The target is glycine cleavage system protein H from Alphaproteobacteria, a small lipoyl-bearing carrier protein.

Target sequence: MTTVRGCDFPDALFYDVPTHTWYQPADEGLVRFGISRVGLALAREVLVFTPKRVGSECEKGRSVATMESAKWVGSVRIAFDGTVVAINEALIARPTIINEDCYGAGWMLLVRPASASWRDALIPGASLADAYEAWMEREAFPGCGPDGQMAAFF

The site consists mostly of strands and loops, where small and hydrophobic side chains lie among lysines and arginines. The binder, a 90-residue minibinder, meets it with its second and third helices.

Starting binder sequence: NEEIIRAARAILRRFVRAINEELEIVRSLPGSELDPSDFLDASLNIFSDFVKEMRATEDDDLQNLLFDIIDVMNEAHNSVMRQVREARAQ

In silico complex, binder last:
């Protein structure tokens, strides 16, 4: 487990810092995908989750889902080209699963990447600390609280 | 398809203009009681309408276009909020 300013990142996952997303290799060359603890902190309580449909194309840097909170709608963007193979339907019925477990039960999509080299630009969790520390410093992000809230100060 | 794209661009221009007008108000009234979150509440209705259409449509091309519009609106919003944060830190 890598932790940066109280934000946890499982070591076994791969990450894209600009989009705050995580990626997990799955069977048959597929990739499971969701938002990281930082993405969740920025989204706050997720009230509605709206993914692209199965069969939709994904384009690197473009949204594949939206999340809605009380005062905000935000894009969930993906770090590589691909095709949506499956959606976590539980999130449509109860989107707060994302708040409860963004790395496990809160997974969002299963994607077939367009290229076998999809993780070349991603960072494994065990090597993630410097990149997220730099991002947090640059964006003045204070960190994550112990109960899933952003740190109260600094 | 060209009519949908043109309509989407017109809506985007109105949204960007509204964001820029809010930023100018915040900059011109230091110590103002004006709360940028009131502007964001009004903008949420526009986002919500697009998300509703995105969920309802059976046309995959229209759905992808609505996702693209949300991406552009989200980037514009984040840019304005960054500028507001930087101005208030001075």
């Amino acid at each position: 487990m890598t932790t940066v300013r109280g934000c946890d990142f499982p070591d076994a996952l791969f990450y894209d810092v600009p989009t705050h997303t995580w990626y997990q290799p799955a069977d048959e060359g597929l990739v499971r995908f969701g938002i990281s603890r930082v993405g969740l902190a920025l989204a706050r309580e997720v009230l509605v989750f709206t993914p692209k449909r199965v069969g939709s194309e994904c384009e690197k840097g473009r949204s594949v889902a939206t999340m809605e909170s009380a005062k905000w709608v935000g894009s969930v963007r993906i770090a590589f080209d691909g095709t949506v193979v499956a959606i976590n339907e539980a999130l449509i019925a109860r989107p707060t699963i994302i708040n409860e477990d963004c790395y496990g039960a809160g997974w969002m999509l299963l994607v077939r990447p367009a290229s076998a080299s999809w993780r070349d630009a991603l960072i494994p969790g065990a090597s993630l600390a410097d990149a997220y520390e730099a991002w947090m410093e640059r964006e003045a992000f204070p960190g994550c609280g112990p109960d899933g809230q952003m740190a109260a100060f600094f | 398809n060209e009519e949908i794209i043109r309509a989407a661009r017109a809506i985007l221009r109105r949204f960007v203009r509204a964001i820029n007008e809010e930023l100018e108000i915040v900059r011109s009234l230091p110590g103002s009681e004006l709360d940028p979150s009131d502007f964001l509440d009004a903008s949420l209705n526009i986002f919500s309408d697009f998300v509703k259409e995105m969920r309802a449509t059976e046309d995959d091309d229209l759905q992808n276009l609505l996702f693209d519009i949300i991406d552009v609106m989200n980037e514009a919003h984040n840019s304005v909020m960054r500028q507001v944060r930087e101005a208030r830190a001075q």

All structures and binding outcomes here are computed predictions, not laboratory measurements. Each trial changes the reference, meaning the best design so far, and is compared with it.

## Trial 1: F67R

Problem: The binder's Phe67, on helix 3, rests against target Pro51, Lys52, Val64, Ala65 and Thr66. What does F67R do?

Solution: Computed binding goes down, and the binder cannot be placed reliably. A flexible, charged side chain is probably a poor substitute for the ring.

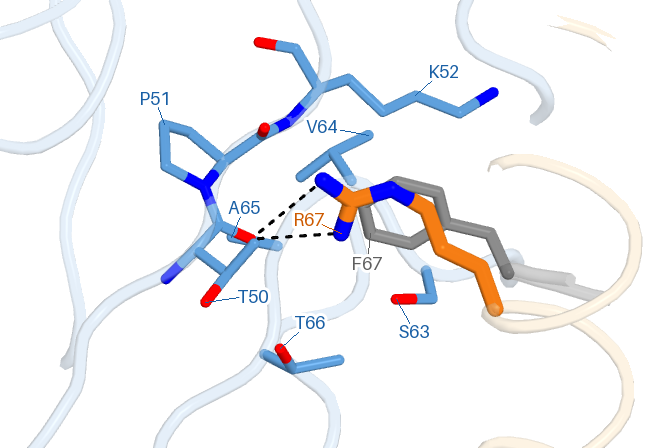
F67R near target Pro51, Lys52 and Ala65, with the old side chain gray, the new one orange and target residues blue. In every panel, a dashed line is a polar contact in that particular model; the text counts only contacts that most of the models share.

## Trial 2: D68E

Problem: Binder Asp68, on helix 3, forms a salt bridge with target Arg62. Does lengthening it with D68E matter?

Solution: The variant scores level with the reference and is not kept. The bridge disappears, along with contacts from binder Met54 and a backbone hydrogen bond from Phe67, suggesting that these contribute little.

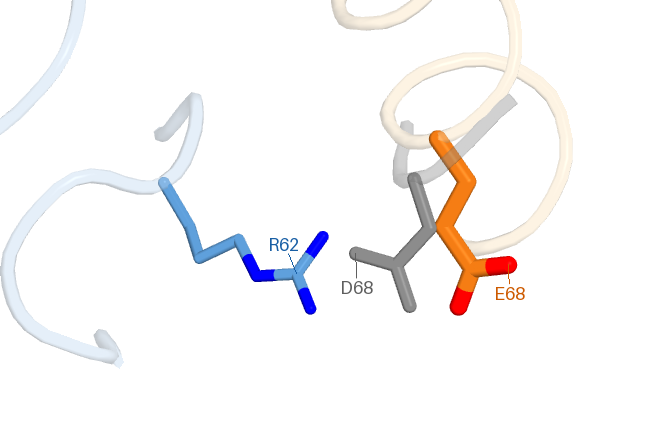
D68E beside target Arg62.

## Trial 3: I70P+N74E

Problem: On binder helix 3, Ile70 grazes target Thr66 and Ser75, while Asn74 hydrogen-bonds to the backbone of target Val73. How does I70P+N74E fare?

Solution: It underperforms in silico, with no dependable pose. Proline may distort the helix and glutamate may forfeit the hydrogen bond, but their effects cannot be separated.

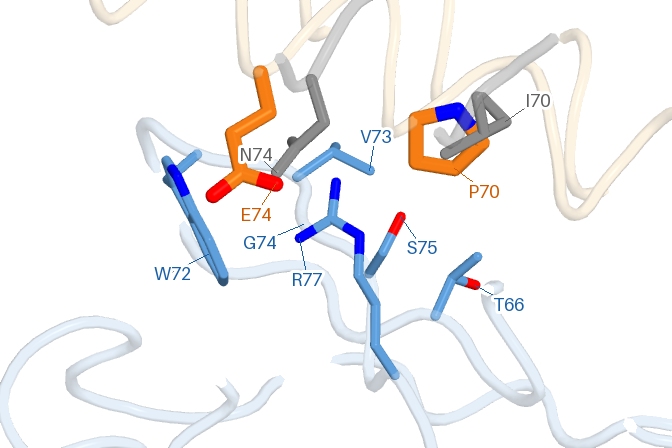
I70P+N74E with target Thr66, Val73 and Ser75.

## Trial 4: I70E

Problem: What if I70E alone puts an acid where binder Ile70 brushes target Thr66 and Ser75?

Solution: The variant scores below the reference, and its placement is uncertain. Partly burying a charge here is probably costly.

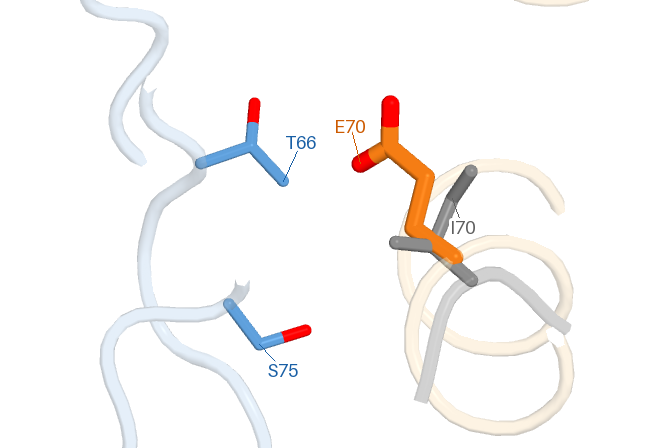
I70E facing target Thr66 and Ser75.

## Trial 5: D59I

Problem: Asp59, in the binder loop between helices 2 and 3, only just reaches target Arg53. What follows from D59I?

Solution: Computed binding drops, and no clear pose emerges. So faint a contact hardly explains this, though aspartate may support the loop or complement the nearby positive charge.

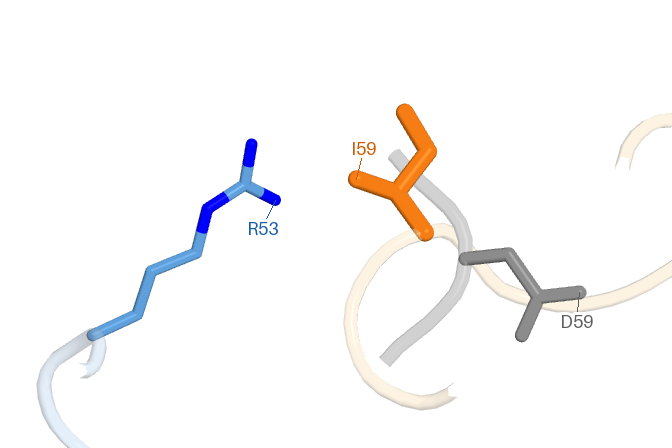
D59I near target Arg53.

## Trial 6: F67I+D68Y

Problem: Binder Phe67 covers the target patch around Ala65, and its neighbor Asp68 pairs with target Arg62. How does F67I+D68Y compare?

Solution: It scores below the reference, without a trustworthy pose. Branched isoleucine may not cover the patch as a flat ring does, although the tyrosine could also be responsible.

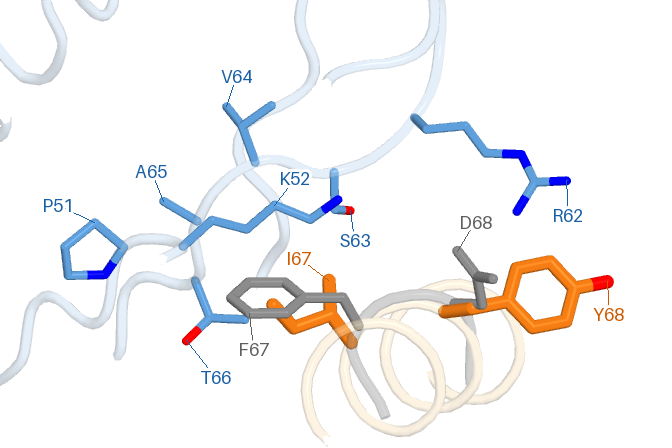
F67I+D68Y with target Lys52, Arg62 and Ala65.

## Trial 7: F67L+D68Q

Problem: F67L+D68Q replaces the same binder ring and acid with leucine and a neutral amide. What is the result?

Solution: The pair underperforms in silico and leaves the binder's position unresolved. Since the salt bridge seems dispensable in trial 2, losing the ring is the likelier cause.

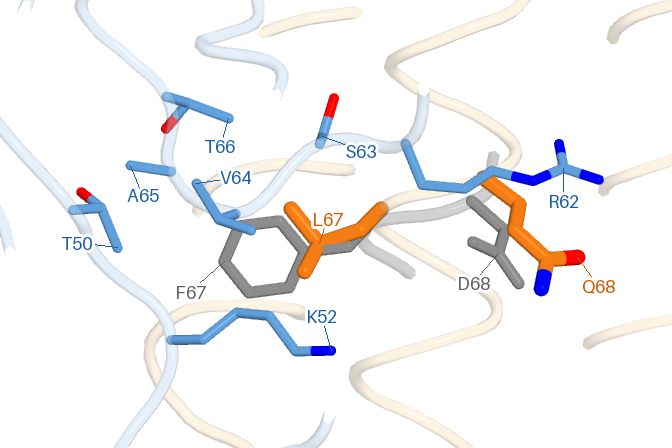
F67L+D68Q near target Lys52, Arg62 and Thr66.

## Trial 8: F47Y+F67L

Problem: Binder Phe47, on helix 2, leans on target Val73, while binder Phe67 lies over target Ala65. What does F47Y+F67L do?

Solution: Computed binding goes down, with no reliable pose. Every Phe67 replacement so far behaves alike, which points to that position, though the added hydroxyl at 47 is not tested alone.

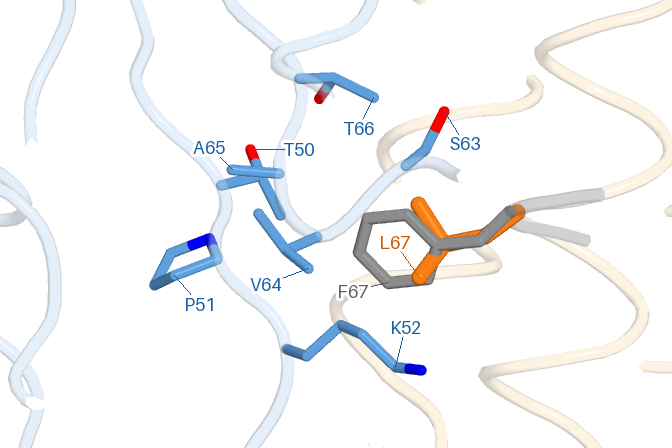
F67L among target Pro51, Lys52 and Ala65.

## Trial 9: I70F

Problem: Binder Ile70 makes only glancing contact with target Thr66 and Ser75. What happens when I70F puts a ring there?

Solution: The variant scores far above the reference and replaces it. Phe70 lies against target Thr66, Val73, Gly74 and Ser75, probably filling space over the strands that isoleucine leaves open.

Helix 2 contacts shift too. Binder Leu44 and Val51 gain packing against target Val73 and Thr50, respectively, and binder Ser48 hydrogen-bonds to target Glu68. Binder Met54 loses its packing, and Asp41 its salt bridge to target Lys71.

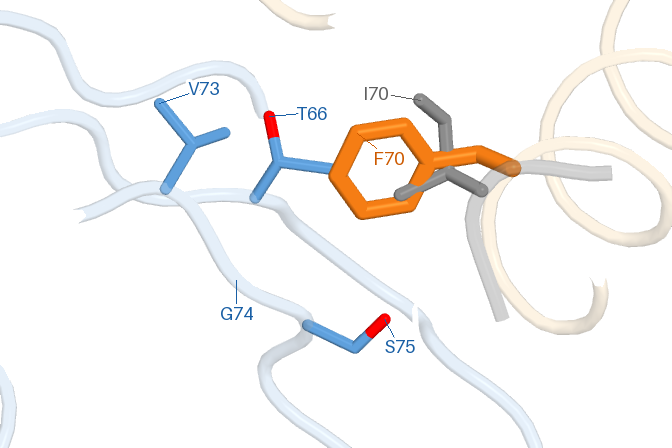
I70F with target Thr66, Val73, Gly74 and Ser75.

## Trial 10: N64S

Problem: Binder Asn64, on helix 3, hydrogen-bonds to target Lys52. Does shortening it with N64S matter?

Solution: Computed binding holds about steady, and the reference stays. Serine scarcely reaches the lysine, so this hydrogen bond appears to be worth little.

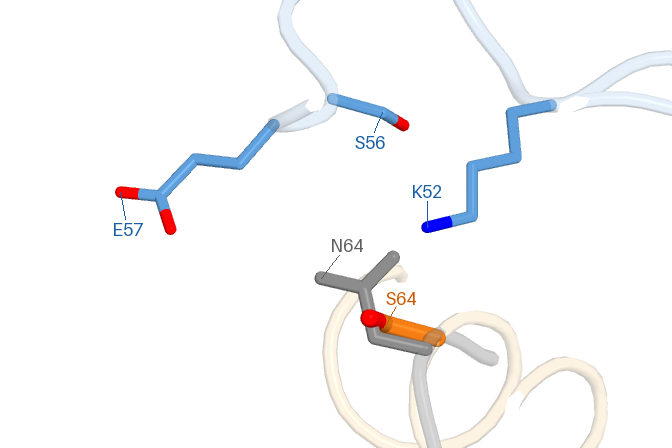
N64S near target Lys52, Ser56 and Glu57.

## Trial 11: R55P

Problem: Binder Arg55, on helix 2, both packs against and hydrogen-bonds to target Thr50. How does R55P fare?

Solution: It underperforms by a wide margin in silico. Proline hardly contacts Thr50, and binder Val51 loses target Glu68, although helix 3 gains contacts with target Arg53 and Arg77. Lost interactions and a disturbed helix probably both contribute.

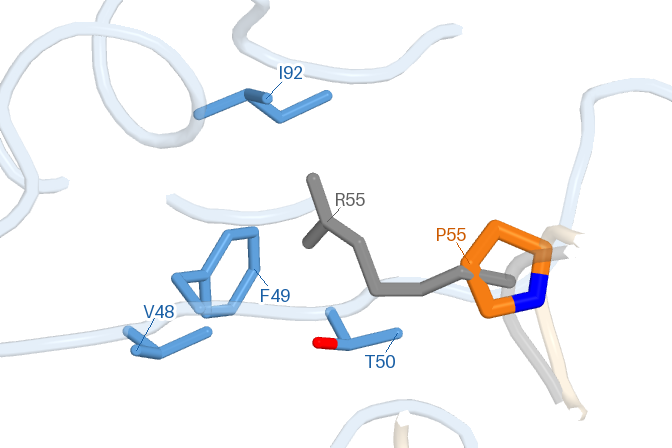
R55P beside target Val48, Phe49 and Thr50.

## Trial 12: E58Y+D60A

Problem: Target Arg53 is lightly touched by the binder's loop residue Glu58 and forms a salt bridge with Asp60 on helix 3. What comes of E58Y+D60A?

Solution: Computed binding falls. Tyrosine makes only marginal contact and alanine loses the bridge, a plausible but unisolated cause. A new bridge from binder Asp71 to target Arg77 does not make up the difference.

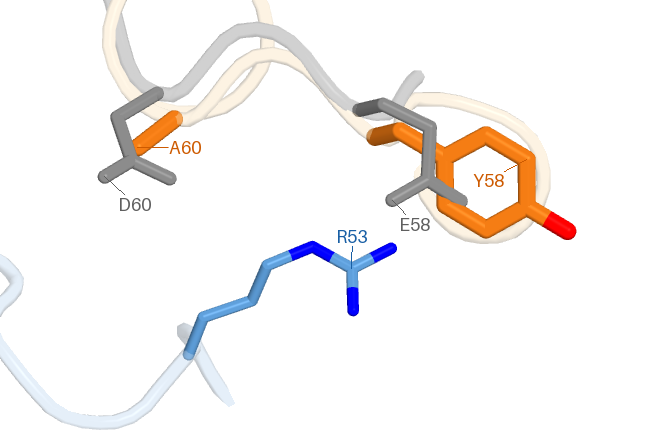
E58Y+D60A around target Arg53.

## Trial 13: F67A

Problem: In the current reference, binder Phe67 rests on target Lys52 and Ala65. With Phe70 nearby, what does F67A do?

Solution: The variant scores far below the reference and cannot be positioned with confidence. This single change suggests that the ring at 70 cannot stand in for the one at 67.

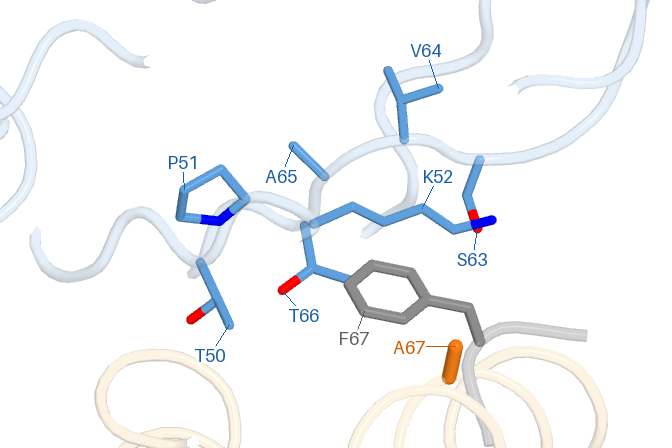
F67A laid onto the earlier design's pose, near target Lys52, Ala65 and Thr66.

## Trial 14: F70N+D71S

Problem: Binder Phe70 covers the target strands around Gly74. Its neighbor Asp71 hydrogen-bonds to target Ser63 and Ser75 and touches Arg77. How does F70N+D71S compare?

Solution: Computed binding goes down sharply, with no credible pose. Losing the ring's packing, the acid's hydrogen bonds or both could account for it.

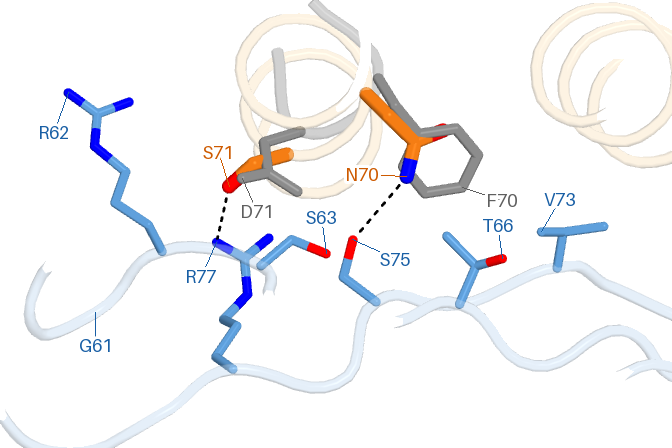
F70N+D71S with target Ser63, Val73, Ser75 and Arg77.

## Trial 15: R55M

Problem: Binder Arg55 meets target Thr50 through packing and a hydrogen bond. What if R55M makes it a long nonpolar residue?

Solution: The variant underperforms in silico. Methionine keeps the packing but not the hydrogen bond, and binder Val51 again loses target Glu68. Because methionine suits helices, the result suggests that arginine's polar tip matters.

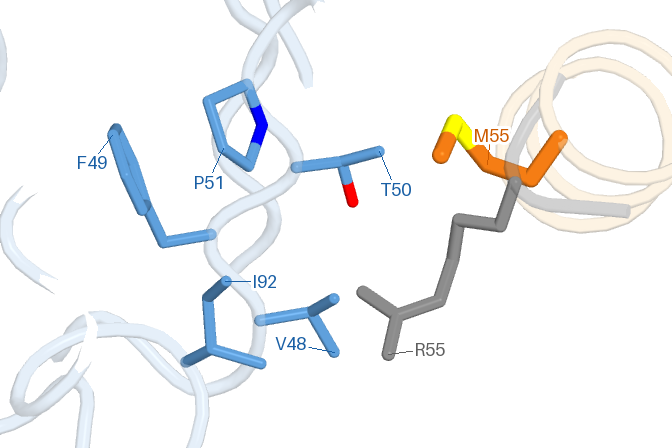
R55M beside target Val48, Thr50 and Pro51.

## Trial 16: F47M+E75D

Problem: Binder Phe47 contacts target Val73, and binder Glu75, on helix 3, forms a salt bridge with target Arg77. What does F47M+E75D do?

Solution: It outperforms the reference in silico, and both changes carry forward. Each new residue keeps its predecessor's contact. Binder Val51 gains packing with target Thr66, binder Asn74 with target Gly74, and binder Asp71 adds a backbone hydrogen bond to target Arg77. Smaller side chains may let the helices settle closer, but neither change can be credited alone.

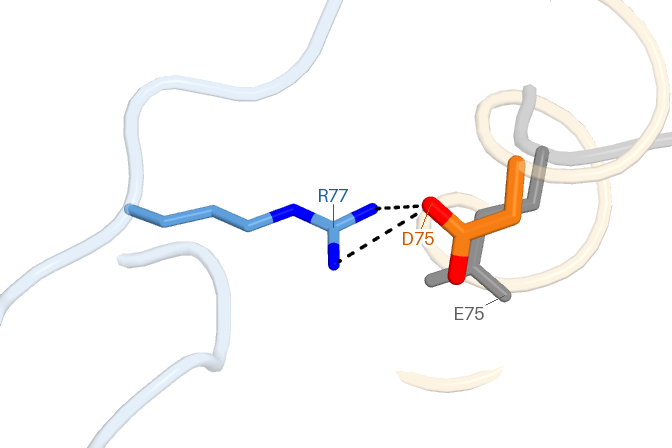
E75D beside target Arg77.

## Trial 17: A8V

Problem: Binder Ala8, on helix 1, has no lasting contact with the target. Does A8V make a difference?

Solution: The variant scores below the reference. Valine makes no stable contact either, and binder Asn64 loses its hydrogen bond to target Lys52. That bond seems expendable in trial 10, so the contacts leave this result unexplained.

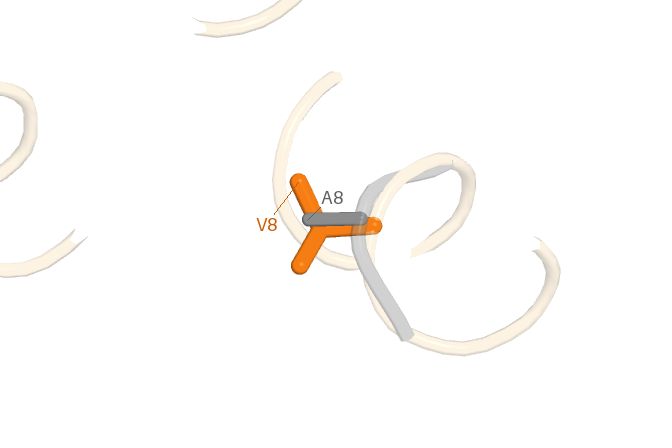
A8V, with no target residue close enough to draw.

## Trial 18: L44F

Problem: Binder Leu44, on helix 2, sits against target Lys71, Trp72 and Val73. How does L44F fare?

Solution: Computed binding is essentially unchanged, so the reference stands. The ring trades Val73 for target Ala70, while binder Arg55 loses a salt bridge to target Glu68 and binder Asn64 its bond to target Lys52. Gains and losses may roughly cancel.

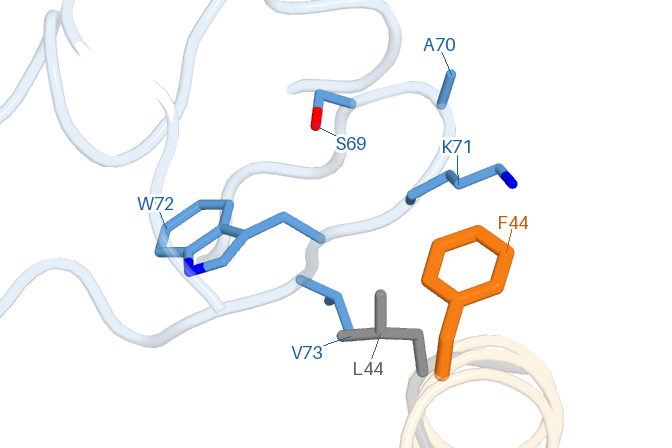
L44F near target Ala70, Lys71, Trp72 and Val73.

## What the predictions favor

The best design is that of trial 16. It carries F47M+I70F+E75D and scores far above the start, with a confidently predicted interface.

Final binder sequence: NEEIIRAARAILRRFVRAINEELEIVRSLPGSELDPSDFLDASLNIMSDFVKEMRATEDDDLQNLLFDIFDVMNDAHNSVMRQVREARAQ

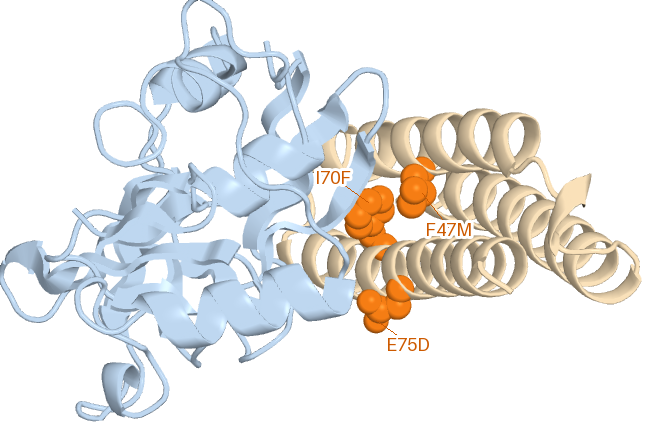
The final complex, with the target pale blue, the binder pale orange and side chains that differ from the start as orange spheres.

Above all, the predictions favor phenylalanines at binder positions 67 and 70, lying across the target surface around Ala65, Thr66 and Gly74. Beside them, helix 2 supplies hydrophobic packing from Met47, Val51 and position 44, where leucine and phenylalanine do about equally well.

Around this core, the favored binder is polar. Its Arg55 engages target Thr50 and Glu68, its Asp71 hydrogen-bonds to target Ser63 and Ser75, and its Asn74 also bonds to Ser75. Acids at binder positions 60 and 75 pair with target Arg53 and Arg77. Of these polar positions, only 55 is tested alone, while the bonds made by binder Asn64 and Asp68 appear optional.

The predictions argue against removing either ring, putting charge at 67 or 70, placing proline in the contacting helices, or assuming that binder residues with little target contact, such as Ala8 and Asp59, are free to change.